Designing a minibinder against a bacterial GCN5 family acetyltransferase

The starting design is a 66-residue minibinder with three helices, two of which face the target, a bacterial GCN5 family acetyltransferase. All structures and binding effects described here are computed, and none is measured.

Target sequence: MNNFVISKDKSLLELDTIYSWLQHSYWASKRSKNKIKKSIENSVCYGVYDGDKQIGFARVITDWTVMYWLCDVIIDEKYRGQGIGKKLIEEVIHDDDFKDLFGYLGTKDAHTFYEAFGFVQEQEKVMIRTPDYLRNE

Starting design: VKSDAELSQEDRHALVQEALQMAMGNEDPEAKELKRRLLRAFSKGEPILPIIEEMEQLLERQAAQQ

From helix 1, the binder's Gln9, His13 and Gln17 hydrogen-bond to the target backbone at Asn2, Phe4 and Ile6. The following loop meets the target's Asp9 and Ser11. Helix 2 lays Leu39 and Phe42 against a patch around the target's Val5, flanked by basic side chains that pair with the target's Asp9 and Asp52. Each design is made from the best so far, the incumbent, and compared with it. Edited residues always belong to the binder, and the partners they touch to the target.

1. E10K/E27A/R36N/L39E. Glu10 has no steady partner, Glu27 rests on Ser11, Arg36 touches Leu12 and Asp52, and Leu39 nestles among Val5, Leu12, Tyr49, Gly51 and Asp52. The design scores far below the incumbent, with no reliable binding pose. A carboxylate in a largely nonpolar pocket beside an aspartate is a plausible cause, though no edit is isolated.

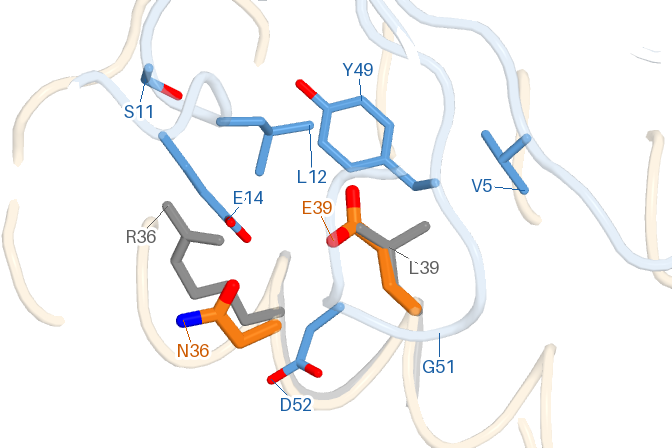
L39E and R36N, overlaid on the earlier pose near the target's Val5, Leu12, Tyr49 and Asp52, with old side chains gray, new ones orange and target residues blue. Only one of the repeated predictions is pictured each time, with dashes for its possible hydrogen bonds; the text counts only contacts that most of the models share.

2. H13R/R36N/F42R/S43D. His13 bonds to the Phe4 backbone, Arg36 touches Leu12 and Asp52, Phe42 covers Asn3 and Val5, and Ser43 bonds to Asp50. This design comes out far behind in the prediction, and its placement is uncertain. Losing the aromatic cover and setting an acid beside the target's Asp50 could both contribute.

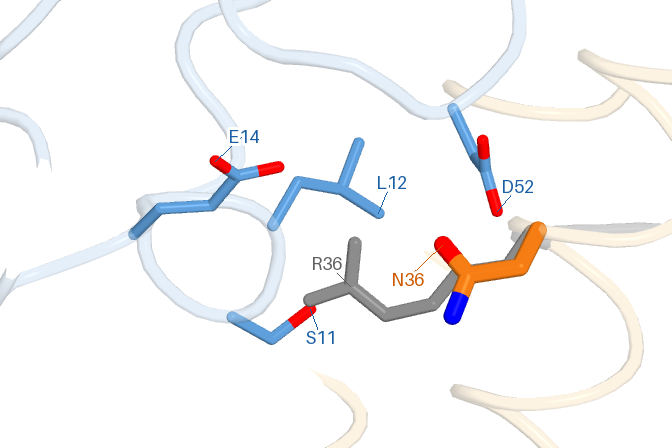
R36N, overlaid on the earlier pose near the target's Ser11, Leu12, Glu14 and Asp52.

3. R36K/M55I. Arg36 lies against Leu12 and Asp52, while Met55, in helix 3, has no lasting target contact. The design is superior by the score and becomes the incumbent. Lys36 keeps a positive charge by Asp52 but leaves Leu12, Ile55 stays off the interface, and the binder's Ser43 loses its bond to Asp50. These contacts do not explain the gain.

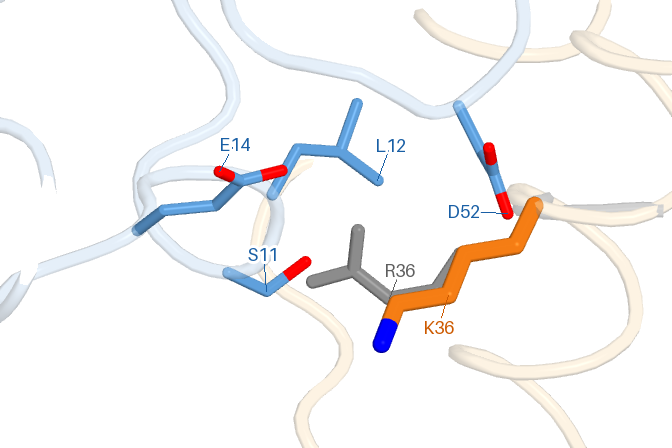
R36K beside the target's Ser11, Leu12, Glu14 and Asp52.

4. E10D/M24R. Glu10 has no regular partner, and Met24, in the loop, lies against Lys8 and Asp9. The design is expected to be a weaker binder. Asp10 gains a hydrogen bond to Asn2, and Arg24 keeps both loop contacts but brings its charge near Lys8. Repulsion is conceivable, but this pair of edits cannot establish it.

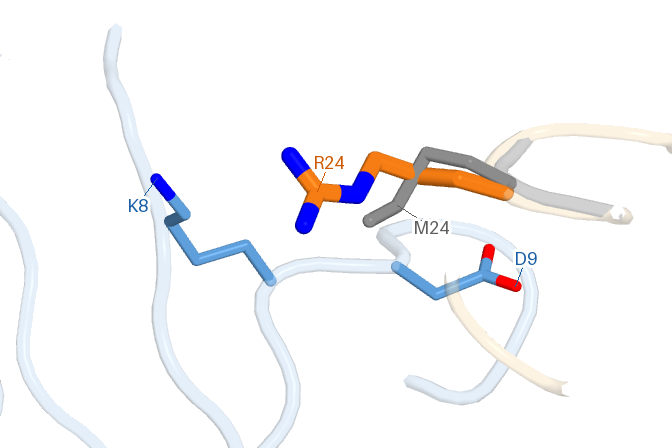
M24R beside the target's Lys8 and Asp9.

5. Q17T/S43K. Gln17 bonds to the Ile6 backbone, and Ser43 now only grazes Asp50 and Gly51. The design scores level with the incumbent and is not kept. The shorter Thr17 loses the backbone bond and just brushes Val5, while Lys43 lies along Asp50 and Gly51 and forms a salt bridge with Asp50. A loss and a gain may cancel, or both may be small.

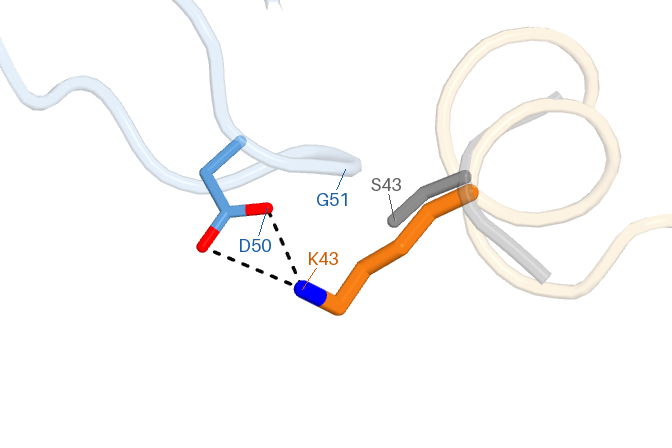
S43K beside the target's Asp50 and Gly51.

6. Q9N/N26D/K32A/L39I. Gln9 bonds to Asn2 and Asn3, Asn26 skims Ser11, Lys32 rests on Ser11, and Leu39 fills the pocket by Val5. The result is far inferior by the score, with no dependable pose. Asparagine has less reach than glutamine, and isoleucine branches closer to the backbone than leucine, so even these conservative edits may spoil the fit.

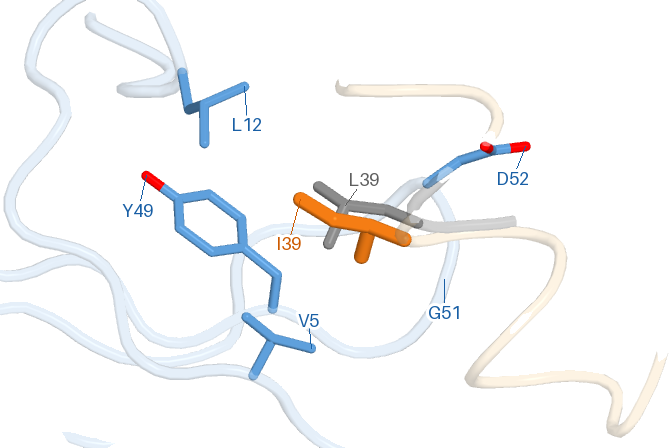
L39I among the target's Val5, Leu12, Tyr49, Gly51 and Asp52.

7. Q9K/M24A/G25N/R40L. Gln9 bonds to Asn2 and Asn3, Met24 touches Lys8 and Asp9, the Gly25 backbone bonds to Asp9, and Arg40 forms a salt bridge with Asp52. The design comes out behind in the prediction. Asn25 keeps the backbone bond and adds one to the Lys10 backbone. However, Lys9 holds only Asn3, Ala24 and Leu40 hardly reach the target, and Leu39 slips off Asp52. The losses, including the salt bridge, probably outweigh the new bond.

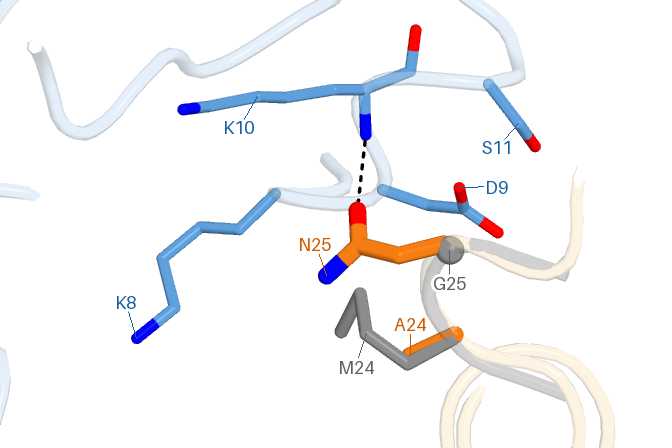
G25N and M24A beside the target's Lys8, Asp9, Lys10 and Ser11.

8. E10D/E33A/S43K/E56K. None of the glutamates has a steady partner, and Ser43 lightly touches Asp50 and Gly51. The design scores above the incumbent and replaces it, so all these edits carry forward. Only Lys43 engages the target, again lying along Gly51 and pairing with Asp50. That bridge may help, as may a less negative binder facing an acidic site. Since S43K also appeared in design 5 without a net gain, it cannot take sole credit.

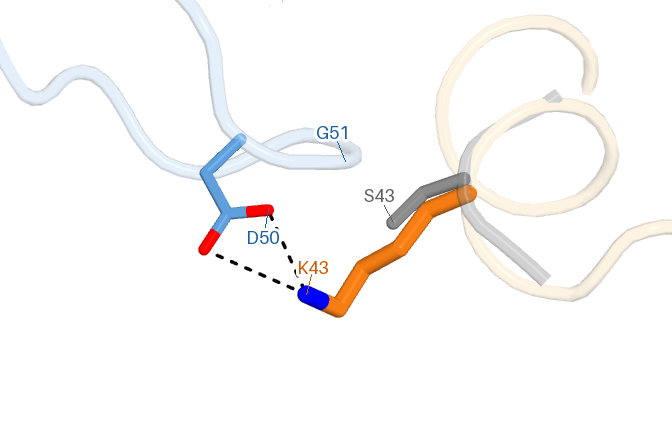
S43K with the target's Asp50 and Gly51.

9. S8T/M24R. Ser8 makes no lasting target contact, and Met24 lies against Lys8 and Asp9. The prediction is essentially unchanged, so the incumbent stays. Thr8 remains off the interface, and Arg24 again keeps both contacts while approaching the like charge of Lys8. Arginine seems tolerable here, which weakens repulsion as the explanation for design 4.

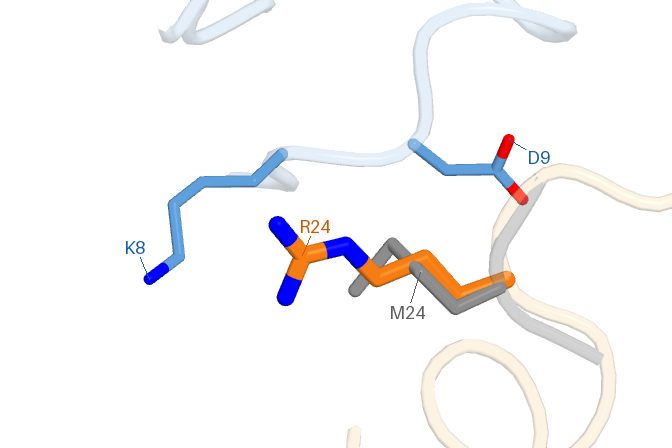
M24R next to the target's Lys8 and Asp9.

10. H13Y/L20V/K35S/K36H. His13 touches Asn2 and bonds to the Phe4 backbone, Leu20 meets Leu12, Lys35 pairs with Asp9 and bonds to Ser11, and Lys36 touches Asp52. The design is expected to be a much weaker binder, and no trustworthy pose emerges. Removing lysines beside the target's aspartates may hurt, as may the bulkier ring at 13 or the shorter side chain at 20.

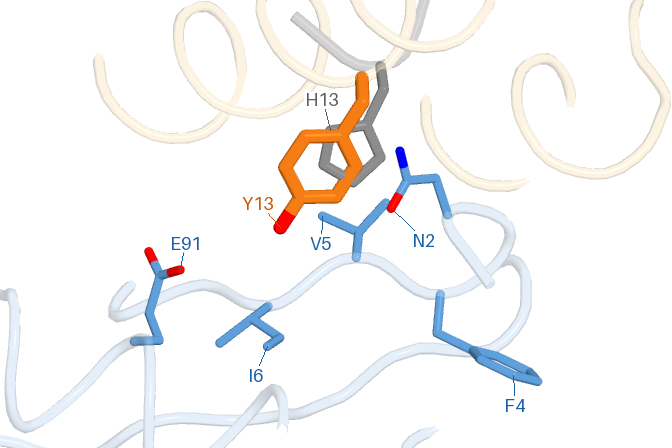
H13Y near the target's Asn2, Phe4, Val5, Ile6 and Glu91.

11. Q9Y/L20Q. Gln9 bonds to the Asn2 backbone and to Asn3, and Leu20 makes a nonpolar contact with Leu12. This pair scores far below the incumbent. Tyr9 keeps only the Asn2 bond, and Gln20 merely brushes Ser7, Asp9 and Leu12. Although Lys43 gains a backbone bond to Asn3, His13 loses Asn2 and Phe4, and Leu39 loses Leu12. The spread of changes suggests that the binder shifts on the target.

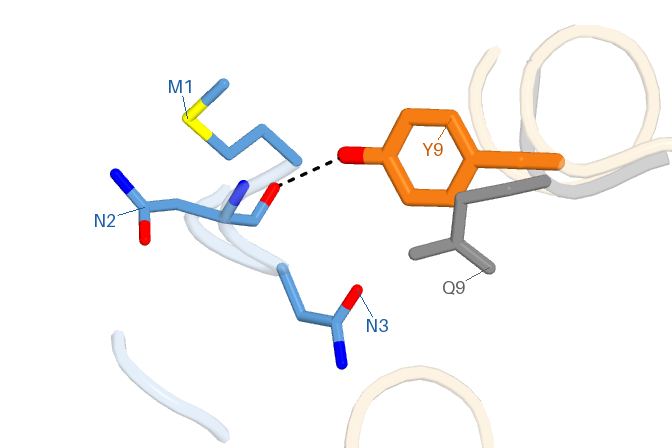
Q9Y beside the target's Met1, Asn2 and Asn3.

12. K44N/E60A. Neither Lys44, in helix 2, nor Glu60, in helix 3, holds a target contact. The design ties with the incumbent by the score and is set aside. The new residues also stay clear of the target, which probably explains the indifference.

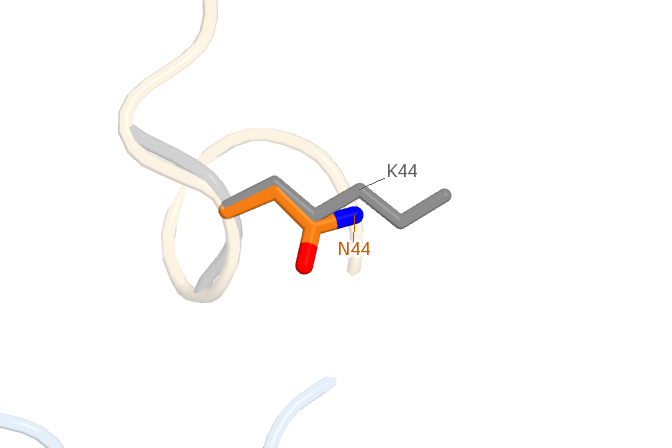
K44N, with no target residue near enough to draw.

13. Q17T/M24R. Gln17 bonds to the Ile6 backbone, and Met24 touches Lys8 and Asp9. The design comes out even in the prediction, and the incumbent stands. Thr17 again trades its bond for a glancing contact with Val5, and Arg24 sits as before, close to Lys8. Together with design 5, this suggests that the Ile6 bond is dispensable.

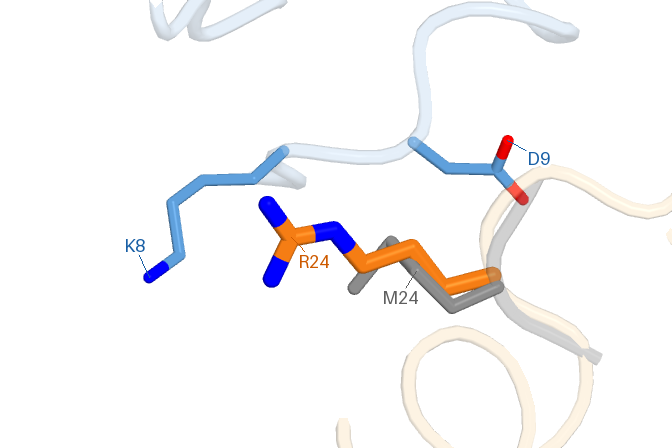
M24R against the target's Lys8 and Asp9.

14. M24I/E27D/K35R/K43D. Met24 touches Lys8 and Asp9, Glu27 rests on Ser11, Lys35 holds Asp9 and Ser11, and Lys43 pairs with Asp50. The design is far inferior by the score and has no convincing pose. As in design 2, an aspartate at 43 would face the target's Asp50, making repulsion a likely contributor, though the other edits may matter too.

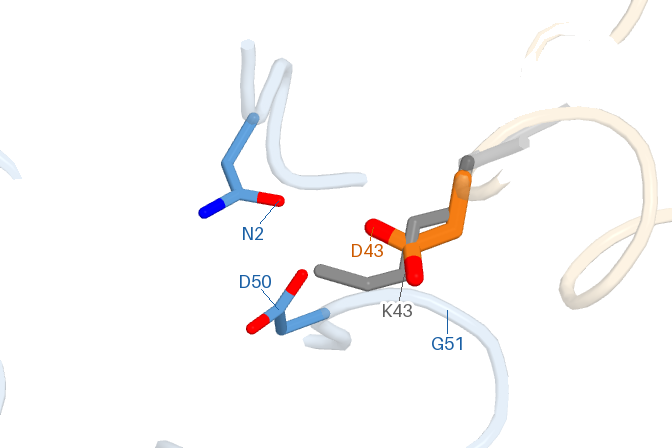
K43D near the target's Asn2, Asp50 and Gly51.

15. E27L/K35Y. Glu27 lies against Ser11, while Lys35 forms a salt bridge with Asp9 and a hydrogen bond with Ser11. The prediction puts this design far behind. Leu27 has no steady partner, and Tyr35 moves onto Leu12, giving up both polar bonds. Gly25 also loses Asp9, Lys32 loses Ser11, and Leu39 loses Leu12. This polar corner of the target appears to need charge and hydrogen bonding more than nonpolar bulk.

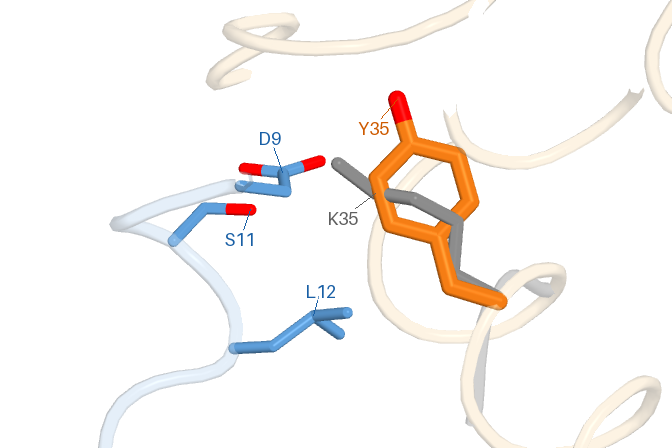
K35Y beside the target's Asp9, Ser11 and Leu12.

16. D10S/L20F/E27W/L39Q. Asp10 has no regular partner, Leu20 meets Leu12, Glu27 meets Ser11, and Leu39 occupies its pocket. The design is expected to bind much more weakly. Ser10 grazes Asn2, Phe20 covers Val5 and Leu12, Trp27 covers Lys10 and Ser11, and Lys35 gains Leu12. But Gln39 retains only Gly51 and Asp52, while Lys32 leaves Ser11 and Lys36 leaves Asp52. The added rings apparently cannot make up for these losses.

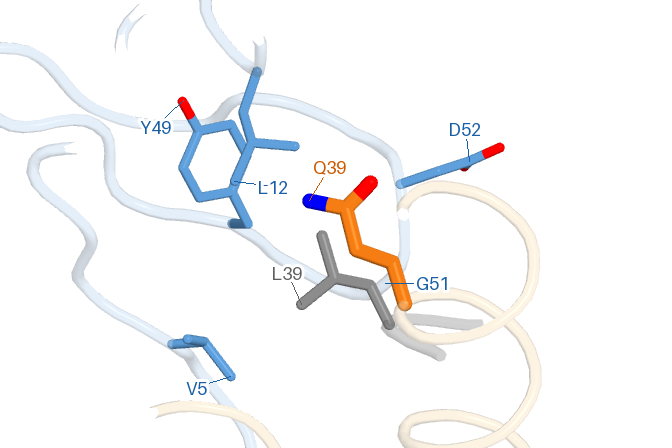
L39Q with the target's Val5, Leu12, Tyr49, Gly51 and Asp52.

17. M24W/E27S/L39V/F42L. Met24 touches Lys8 and Asp9, Glu27 touches Ser11, and Leu39 and Phe42 together cover the patch around Val5. The design scores far below the incumbent, and its position on the target is unresolved. Shrinking both nonpolar side chains may leave the patch underfilled, although the loop edits could share the blame.

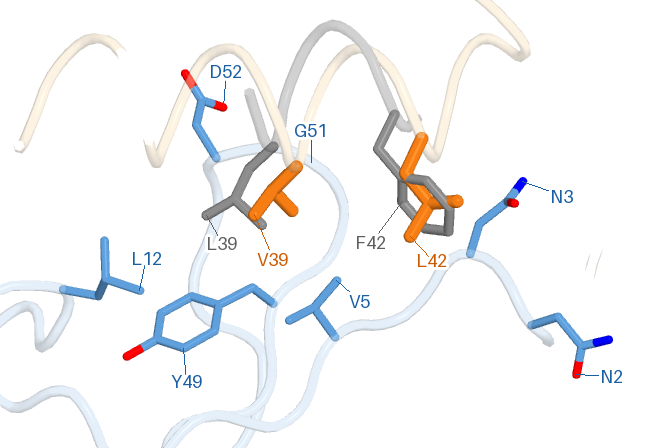
L39V and F42L near the target's Asn3, Val5, Leu12 and Tyr49.

The best design overall is design 8, which carries E10D/E33A/R36K/S43K/M55I/E56K relative to the start. It scores above the starting design, and its interface is predicted with confidence.

Final design: VKSDAELSQDDRHALVQEALQMAMGNEDPEAKALKKRLLRAFKKGEPILPIIEEIKQLLERQAAQQ

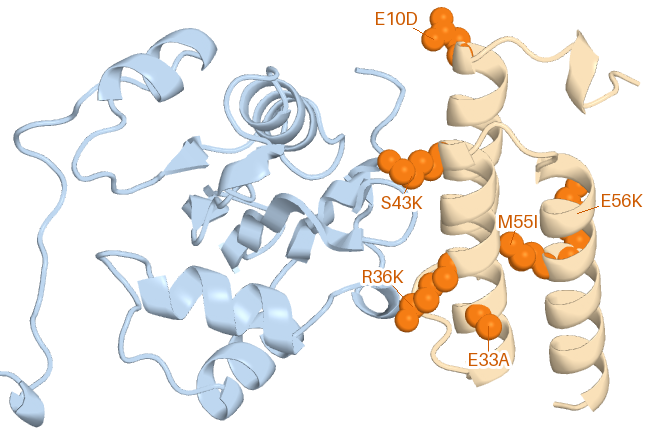
The whole final complex, with the target pale blue, the binder pale orange and side chains that differ from the start as orange spheres.

The predictions favor a nonpolar center of Leu39, Phe42 and Leu20 over the target's Val5, Leu12 and Tyr49. Around it they favor basic side chains: Lys35 for the target's Asp9, Lys36 and Arg40 for Asp52, and Lys43 for Asp50. Polar groups complete the interface, with Gln9 and His13 bonding to the target's N-terminal stretch, the Gly25 backbone bonding to Asp9, and Glu27 and Lys32 resting on Ser11. Binder positions 17 and 24 allow some latitude, as do 8, 44 and 60 off the interface.

The predictions argue against acids at 39 or 43, smaller or polar residues in the nonpolar center, and replacing Lys35, Glu27, Gln9 or His13. Every design that edits Leu39 falls far behind, even with isoleucine or valine. Because edits always come in groups, these preferences remain inferences about each position.